# A nanobody against an antibiotic biosynthesis monooxygenase, swap by swap

The target is an antibiotic biosynthesis monooxygenase from Actinomycetes, possibly one domain of it: MIVRMWEATIAPGRYDEAVEWVRRDLVKRALFTAGCMAAEILVHEGSPASVVLLTRWDVAPVFAEGPPDGMFVRARAQHLQTLRPDIA

The starting binder is a nanobody, numbered like the target by simple position along the chain: QVQLQESGGGLVQAGGSLRLSCTYSGQIYSNDSLGWFRQAPGKERETVATIDVGPGTTQYADAVKGRFTISRDNAKDTVYLEMNSLKPEDTAVYYCASTEYSPGGRAKLNWGQGTQVTVSS

Predicted complex (target, then binder):
Amino acid sequence: MIVRMWEATIAPGRYDEAVEWVRRDLVKRALFTAGCMAAEILVHEGSPASVVLLTRWDVAPVFAEGPPDGMFVRARAQHLQTLRPDIA
Amino acid sequence: QVQLQESGGGLVQAGGSLRLSCTYSGQIYSNDSLGWFRQAPGKERETVATIDVGPGTTQYADAVKGRFTISRDNAKDTVYLEMNSLKPEDTAVYYCASTEYSPGGRAKLNWGQGTQVTVSS
Repeated sequence: MIVRMWEATIAPGRYDEAVEWVRRDLVKRALFTAGCMAAEILVHEGSPASVVLLTRWDVAPVFAEGPPDGMFVRARAQHLQTLRPDIA
Repeated sequence: QVQLQESGGGLVQAGGSLRLSCTYSGQIYSNDSLGWFRQAPGKERETVATIDVGPGTTQYADAVKGRFTISRDNAKDTVYLEMNSLKPEDTAVYYCASTEYSPGGRAKLNWGQGTQVTVSS
């Protein structure tokens, strides 16, 4: 199980637009990509505001978020392995 | 949880037509999407067509554009895939899927069991 963590800082004044794009466009595209098993959106409504998309994959993802120009100040992705807490 | 059941698969000659049906039980909301996927032996599962429940917007893989049509009958809780001008390359198990959004914020797909489509040359 691989978790892709995409995290992005939202451009000032574009919070509602950015979150709606993540909900309506990005999550759907991720879920319909081969190997994607689940998606979860996390937000921080601060100054600056930010969004995290967690996607869970049964194979290494071949996926790009492709945000619209100017919607985010910065973004990055990393792949994480799940660690089972019940294994010593 | 939404349950999905595909039907309508079978053997068809190249150039022929076939209509797949997917009946779903459970609640489907306006922010959900439904889709058809396929997997040929030894290949990854790929998206064939999707339909958004609320706006009715459809999308298709390039390989099937102009030949396949996705549609939904809300009164019958059924999504269809009309497949025309079938080619041997369309041979695969076809799966229906729907989006599911959990109260805890997780989104996933619910999958049907699949129906075999075989296109002979």

Every structure and every verdict below is a structure prediction model's reading of the interface; nothing here has been measured in a laboratory.

## 1. Asp52→Val / Arg106→Lys / Lys108→Ser

The first design alters three binder residues of the starting nanobody, which serves as the template. Asp52, in CDR2, forms a salt bridge with the target's Lys28. Arg106, in CDR3, lies against Ala38 but also sits near Arg56, a like charge. Lys108, also in CDR3, only grazes Leu31, Met37 and Ala38.

Carrying Asp52→Val / Arg106→Lys / Lys108→Ser, the binder is predicted to form a far weaker interaction with the target than the template does. The model no longer settles on a placement for the binder, so there are no new contacts to read. A likely contributor is valine at 52, which has no charge to offer Lys28, but the three swaps cannot be separated. The template stays as it was.

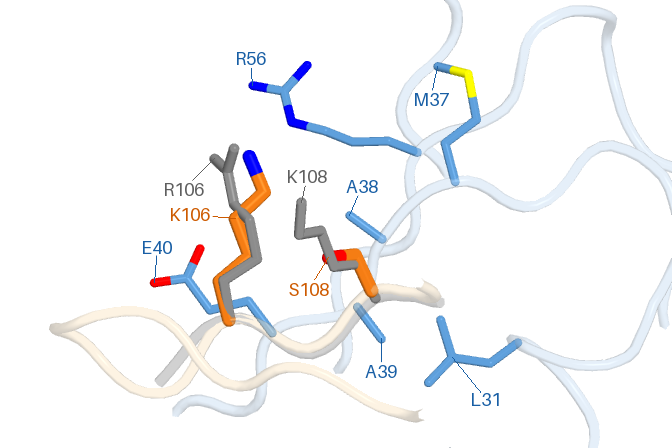
Close-up of Arg106→Lys and Lys108→Ser, with the old side chains in gray, the new ones in orange and target residues Leu31, Met37, Ala38, Ala39, Glu40 and Arg56 in blue. Here and below, any dashes link polar atoms that lie close in one sampled model; the text follows the consensus of the predictions, so the two can differ.

## 2. Ser33→His / Asp52→Asn / Leu109→Phe

Next come one swap in each CDR. Ser33, in CDR1, rests against the target's Phe32. Asp52 holds its salt bridge with Lys28. Leu109, in CDR3, sits against Leu31 and Phe32.

Binding to the target under Ser33→His / Asp52→Asn / Leu109→Phe is predicted to be badly impaired. Again the model finds no placement it trusts. Asparagine is close to aspartate in size but neutral, so the lost charge opposite Lys28 may well matter; how much the other two swaps add is unknown. None is kept.

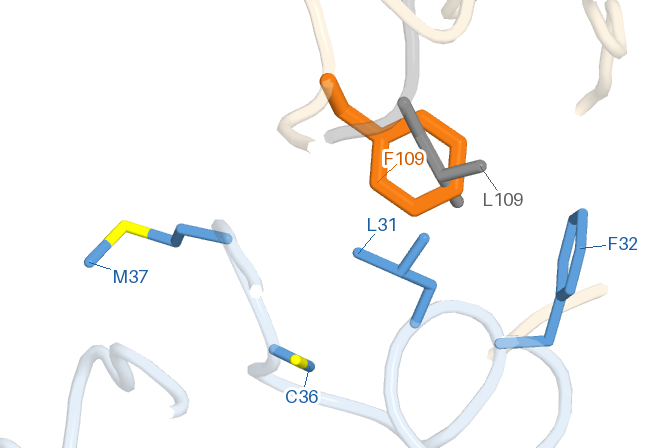
Close-up of Leu109→Phe beside target residues Leu31, Phe32, Cys36 and Met37.

## 3. Ala107→Tyr

This design makes a single swap in CDR3. Ala107 pairs backbone to backbone with the target's Ala39 through a hydrogen bond, and its small side chain touches the same residue.

Following Ala107→Tyr, this binder is predicted to bind the target more strongly. The backbone hydrogen bond to Ala39 survives, while the tyrosine side chain now reaches Val27, Ala39 and Ile41. Elsewhere, the backbone of the binder's Asn31 gains a hydrogen bond to Lys28, and Arg106 comes to lie against Arg56. The probable reason is that a large aromatic ring covers nonpolar surface that alanine is too short to reach. Tyr107 joins the template.

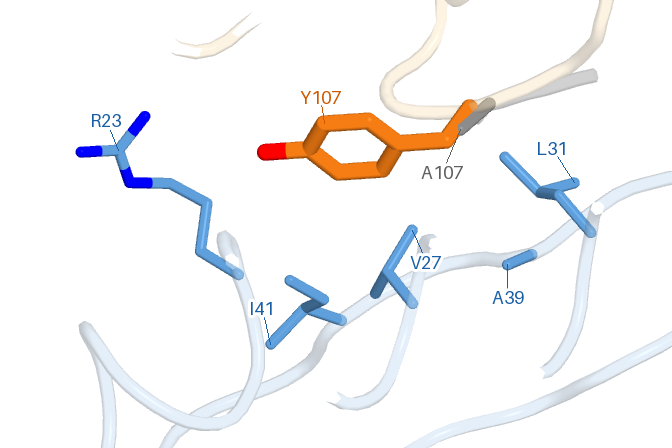
Close-up of Ala107→Tyr beside target residues Arg23, Val27, Leu31, Ala39 and Ile41.

## 4. Asp52→Tyr

Here position 52 changes alone. In the template, Asp52 still forms the salt bridge with the target's Lys28.

One would expect the Asp52→Tyr variant, compared with the template, to bind the target much more weakly. The model loses its confident placement of the binder. Tyrosine can make polar contacts, but it carries no negative charge to pair with Lys28, which is the likely cost. Asp52 remains in the template.

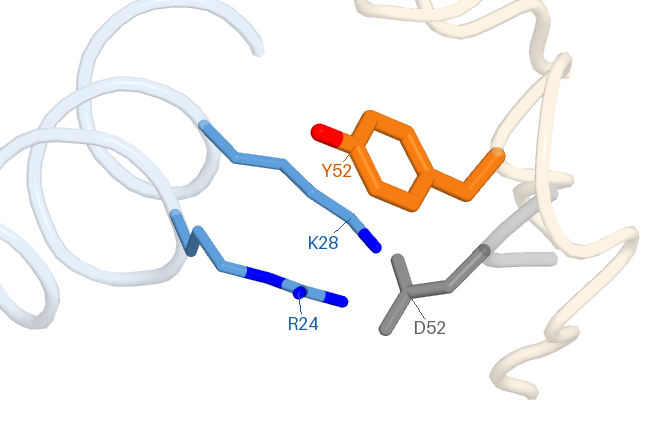
Close-up of Asp52→Tyr beside target residues Arg24 and Lys28.

## 5. Ser33→Ala

This swap removes little more than a hydroxyl group. In the current template, Ser33 makes a hydrogen bond to the target's Lys28 and rests against both Lys28 and Phe32.

If Ser33→Ala is made, binding to the target is likely to be poorer, though not drastically so. Ala33 still lies against Lys28 and Phe32, but the hydrogen bond is gone, and Arg106 no longer sits against Arg56. Alanine cannot replace the polar contact, which probably explains at least part of the drop. Ser33 stays.

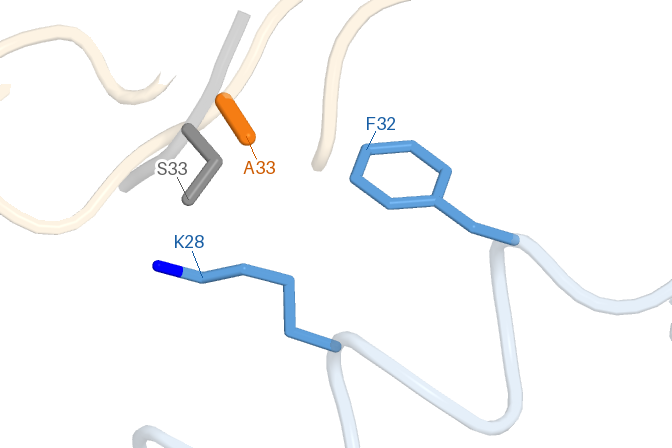
Close-up of Ser33→Ala beside target residues Lys28 and Phe32.

## 6. Gly105→Met

Gly105 sits in CDR3, where it comes just within reach of the target's Ala39, Glu40 and Ile41. Methionine gives this position a long, flexible, nonpolar side chain.

Seemingly, the Gly105→Met variant's affinity for the target, compared with that of the template, is much lower. Yet the listed contacts hardly move: Met105 still skims Ala39 and Glu40, and only the faint touch on Ile41 disappears. The contacts do not account for so large a loss. Glycine is retained.

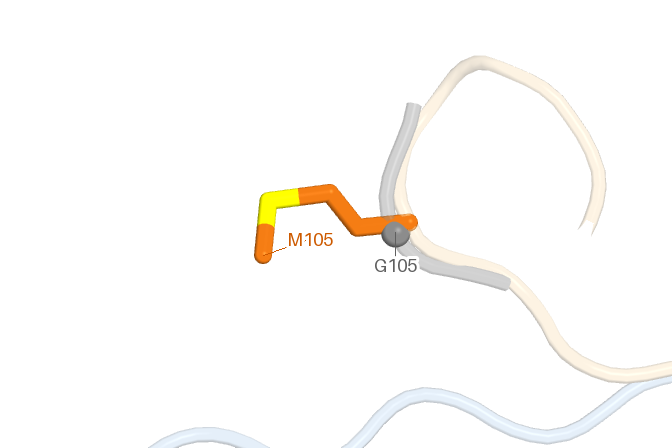
Close-up of Gly105→Met, with no target residue close enough to be drawn.

## 7. Asp32→Thr / Tyr107→Phe / Leu109→Tyr

Three binder residues change together. Asp32, in CDR1, lightly touches the target's Lys28. Tyr107 covers Val27, Ala39 and Ile41 and keeps its backbone hydrogen bond with Ala39. Leu109 rests against Leu31 and Phe32.

Carrying Asp32→Thr / Tyr107→Phe / Leu109→Tyr, the binder is predicted to form a far weaker interaction with the target than the template does. No dependable placement emerges. One possible factor is that threonine removes a negative charge near Lys28, but any of the three swaps could be to blame. All are dropped.

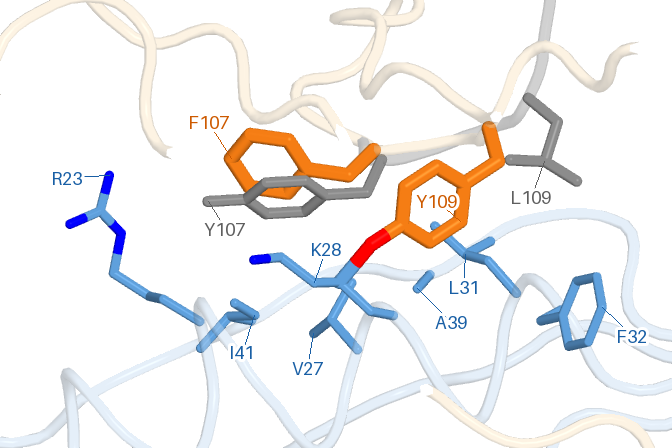
Close-up of Tyr107→Phe and Leu109→Tyr beside target residues Arg23, Val27, Lys28, Leu31, Phe32, Ala39 and Ile41.

## 8. Lys108→Ile

Lys108, near the end of CDR3, makes only slight contact with the target's Leu31 and Met37. The swap trades its charged chain for a branched, nonpolar one.

Binding to the target under Lys108→Ile is predicted to be preserved, with no clear gain or loss. Ile108 now sits firmly against Ala38, while Ser33 loses its contact with Phe32. A nonpolar side chain suits Ala38, and that benefit may be offset by the loss at Ser33. With no advantage shown, the template keeps Lys108.

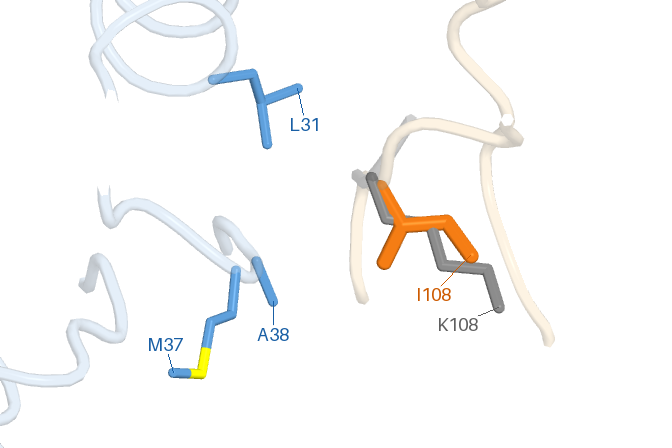
Close-up of Lys108→Ile beside target residues Leu31, Met37 and Ala38.

## 9. Thr99→Pro

Thr99 lies early in CDR3 and rests against the target's Phe32. Proline is similar in bulk but lacks the hydroxyl and has a more rigid backbone.

Following Thr99→Pro, this binder is predicted to bind the target much more weakly. Pro99 nevertheless keeps the contact with Phe32. Lys108 moves onto Ala38, and Arg106 leaves Arg56. These modest shifts do not explain the size of the drop. Thr99 stays in the template.

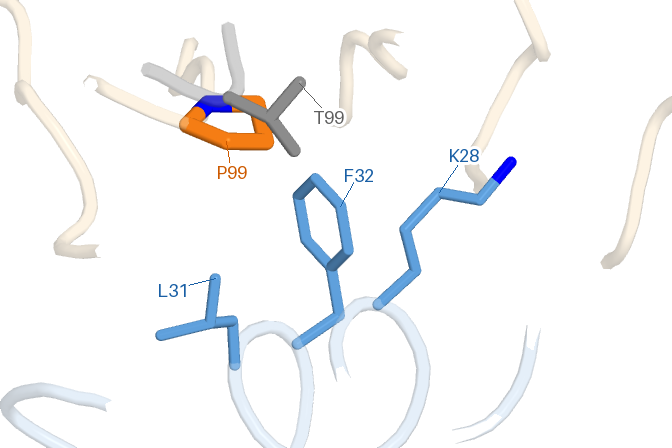
Close-up of Thr99→Pro beside target residues Lys28, Leu31 and Phe32.

## 10. Thr99→Arg / Gly104→Ser / Tyr107→Gly

All three swaps fall in CDR3. Thr99 touches the target's Phe32, and Gly104 brushes Glu40. Tyr107 sits over Val27, Ala39 and Ile41, with its backbone hydrogen bond to Ala39.

One would expect the Thr99→Arg / Gly104→Ser / Tyr107→Gly variant, compared with the template, to bind the target much more weakly. The binder's position can no longer be assigned with confidence. Glycine has no side chain to cover the nonpolar patch under Tyr107, a plausible cause, although the other swaps may contribute. The template is unchanged.

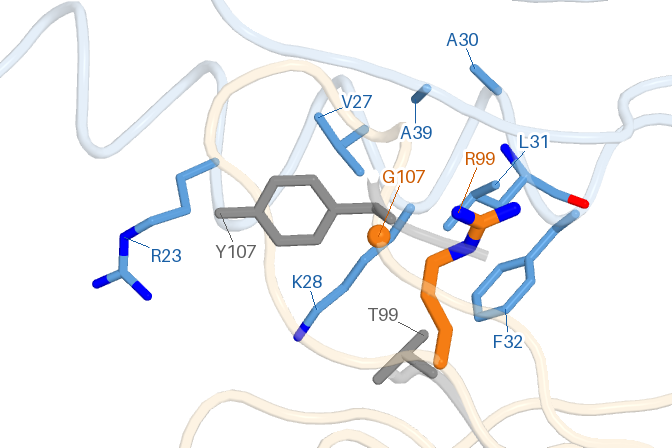
Close-up of Thr99→Arg and Tyr107→Gly, the variant laid onto the earlier design's pose, beside target residues Arg23, Val27, Lys28, Ala30, Leu31, Phe32 and Ala39.

## 11. Asn31→Trp

Asn31, in CDR1, rests against the target's Arg24, and its backbone forms a hydrogen bond to Lys28. Tryptophan puts a much larger aromatic group in its place.

If Asn31→Trp is made, binding to the target is likely to be poorer. The backbone hydrogen bond to Lys28 persists, but the contact with Arg24 goes. The bulky ring seems to find no replacement partner here, which may be why the extra size does not help. Asn31 is kept.

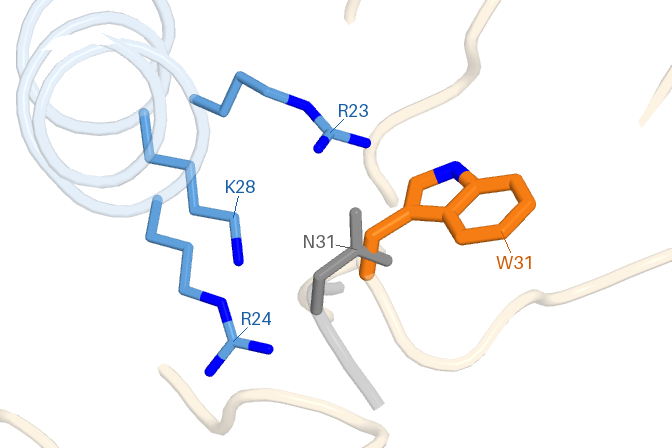
Close-up of Asn31→Trp beside target residues Arg23, Arg24 and Lys28.

## 12. Ser30→Thr / Thr50→Tyr / Gly105→Arg

Ser30, in CDR1, has no steady contact with the target. Thr50, in CDR2, lies against Phe32. Gly105, in CDR3, only skims Ala39, Glu40 and Ile41.

Seemingly, the Ser30→Thr / Thr50→Tyr / Gly105→Arg variant's affinity for the target, compared with that of the template, is higher. Thr30 still makes no steady contact, Tyr50 stays against Phe32, and Arg105 merely brushes Ala39 and Glu40. The binder's Thr47 also comes to rest on Phe32. An aromatic ring at 50 suits an aromatic neighbor and may help, but the gain belongs to the set. All three swaps enter the template.

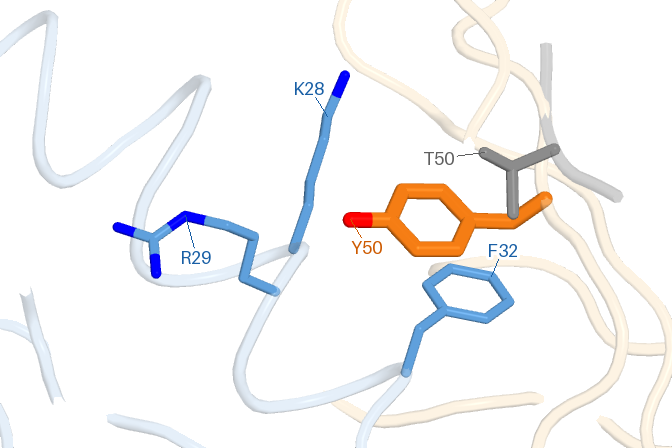
Close-up of Thr50→Tyr beside target residues Lys28, Arg29 and Phe32.

## 13. Ser33→Arg / Arg106→Lys / Leu109→Tyr

In the new template, Ser33 hydrogen-bonds to the target's Lys28 and touches Phe32. Arg106 has a salt bridge with Glu40 while still lying close to the like-charged Arg56. Leu109 sits against Leu31 and Phe32.

Carrying Ser33→Arg / Arg106→Lys / Leu109→Tyr, the binder is predicted to form a far weaker interaction with the target than the template does. The model offers no reliable placement. Arginine at 33 would bring a positive charge toward Lys28, a probable source of repulsion, but its share cannot be isolated. None of the swaps is carried forward.

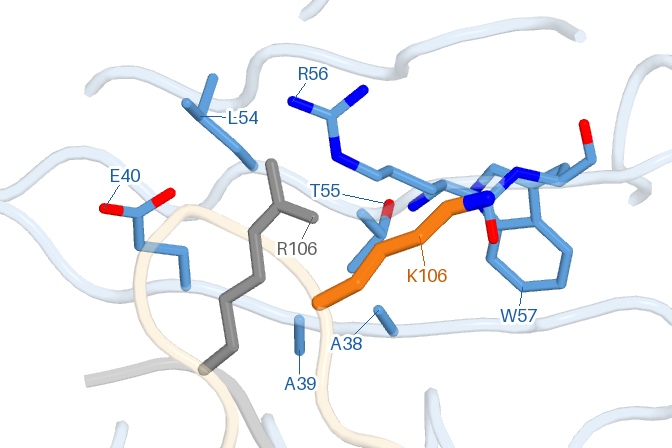
Close-up of Arg106→Lys, the variant laid onto the earlier design's pose, beside target residues Ala38, Ala39, Glu40, Leu54, Thr55, Arg56 and Trp57.

## 14. Ser33→Ile / Asp52→Pro / Arg105→Leu

Ser33 again contributes its hydrogen bond to the target's Lys28 and its contact with Phe32, and Asp52 its salt bridge with Lys28. Arg105 only skims Ala39 and Glu40.

Binding to the target under Ser33→Ile / Asp52→Pro / Arg105→Leu is predicted to be severely impaired. Confidence in the binder's placement is lost. Isoleucine and proline together remove two polar partners of Lys28, which probably hurts, though the trio cannot be untangled. The template stands.

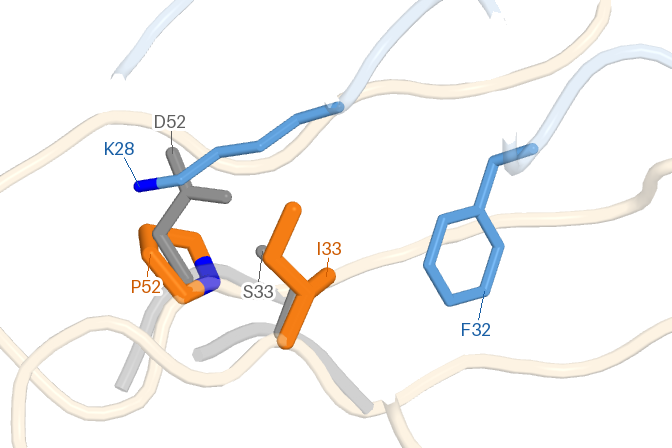
Close-up of Ser33→Ile and Asp52→Pro beside target residues Lys28 and Phe32.

## 15. Ser33→Ala / Arg105→Gly / Lys108→Ile

Ser33 has the same contacts with Lys28 and Phe32 as before. Arg105 lies at the edge of Ala39 and Glu40, and its swap restores the original glycine. Lys108 lightly touches Leu31 and Met37.

Following Ser33→Ala / Arg105→Gly / Lys108→Ile, this binder is predicted to bind the target more strongly. Ala33 keeps its contacts with Lys28 and Phe32 but not the hydrogen bond. Gly105 just reaches Glu40, and Ile108 settles against Ala38. Asp52 now lies along Lys28, while Thr99 loses its firm contact with Phe32. Nonpolar Ile108 against Ala38 may contribute, but the improvement belongs to the combination. All three swaps are carried forward.

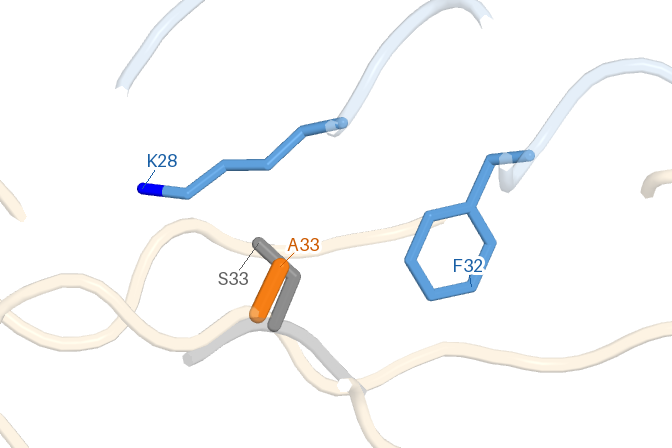
Close-up of Ser33→Ala beside target residues Lys28 and Phe32.

## 16. Asn31→Ile / Asp52→Tyr / Thr99→Pro

Asn31 touches the target's Arg24 and gives Lys28 a backbone hydrogen bond. Asp52 both lies against Lys28 and forms a salt bridge with it. Thr99 makes slight contact with Leu31 and Phe32.

One would expect the Asn31→Ile / Asp52→Tyr / Thr99→Pro variant, compared with the template, to bind the target about as tightly. Ile31 has no steady contact. Tyr52 stays against Lys28 and hydrogen-bonds to Asp25, and Pro99 meets Lys28, Leu31 and Phe32. The binder's Asp32 takes up a salt bridge with Lys28, and Arg106 one with Glu40, while Thr47 loses its contact with Phe32. Asp32 may supply the negative charge that position 52 gives up. With no gain predicted, the template is kept.

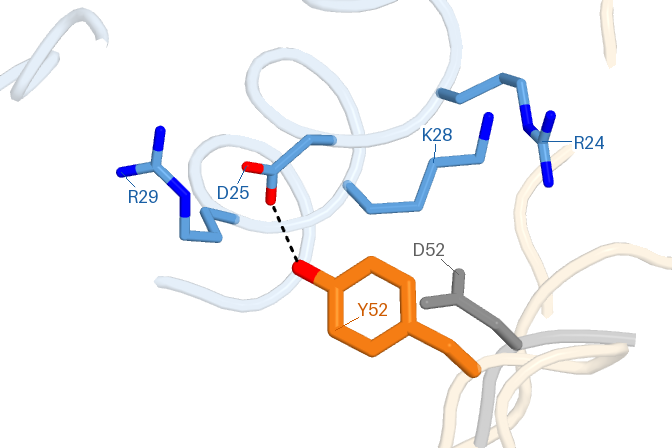
Close-up of Asp52→Tyr beside target residues Arg24, Asp25, Lys28 and Arg29.

The best design overall is therefore the one from section 15, predicted to bind far better than the starting nanobody. It differs from the start by Ser30→Thr, Ser33→Ala, Thr50→Tyr, Ala107→Tyr and Lys108→Ile: QVQLQESGGGLVQAGGSLRLSCTYSGQIYTNDALGWFRQAPGKERETVAYIDVGPGTTQYADAVKGRFTISRDNAKDTVYLEMNSLKPEDTAVYYCASTEYSPGGRYILNWGQGTQVTVSS

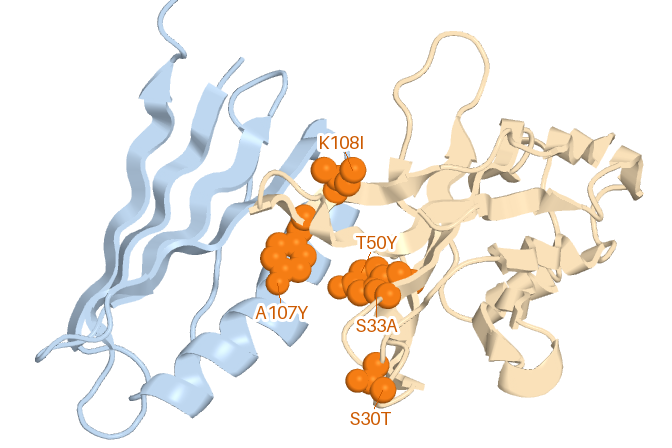
The whole final complex, with the target in pale blue, the binder in pale orange and the side chains that differ from the start as orange spheres.

## What this target wants from a binder

The predictions favor a binder that covers the target's nonpolar surface around Phe32, Ala38, Ala39 and Ile41 while answering the positive charge of Lys28.

Position 107 gives the clearest lesson. A large aromatic side chain is favored there: tyrosine improves on alanine by itself, reaching Val27 and Ile41 while the backbone bond to Ala39 holds. Glycine and phenylalanine appear only in failing combinations, so their own effects remain open.

Position 52 favors a negative charge facing Lys28. Tyrosine alone is costly there, and valine, asparagine and proline all occur in sets predicted to do badly. The exception is the last design, where tyrosine is tolerated while Asp32 pairs with Lys28. The safer reading is that Lys28 needs an acidic partner, usually Asp52.

Around Phe32, leucine at 109 is worth keeping, since every set that replaces it with phenylalanine or tyrosine fares far worse, though never in isolation. Tyrosine at 50 and isoleucine at 108 both belong to improved sets; isoleucine alone is neutral. Phe37 and Thr47, in the framework, also contact Phe32 and are never varied.

Position 33 favors something small. Alanine costs some predicted binding alone but is part of the best design, whereas histidine, arginine and isoleucine appear only in poor sets. Glycine is the prudent choice at 105: methionine alone is strongly disfavored, and arginine enters with one improved set and leaves with another. At 31, tryptophan is best avoided. Proline at 99 is risky, being harmful alone yet tolerated in the last combination, for reasons the contacts do not reveal. Arg106 is best left alone for now, because lysine has been tried there only alongside other disruptive changes.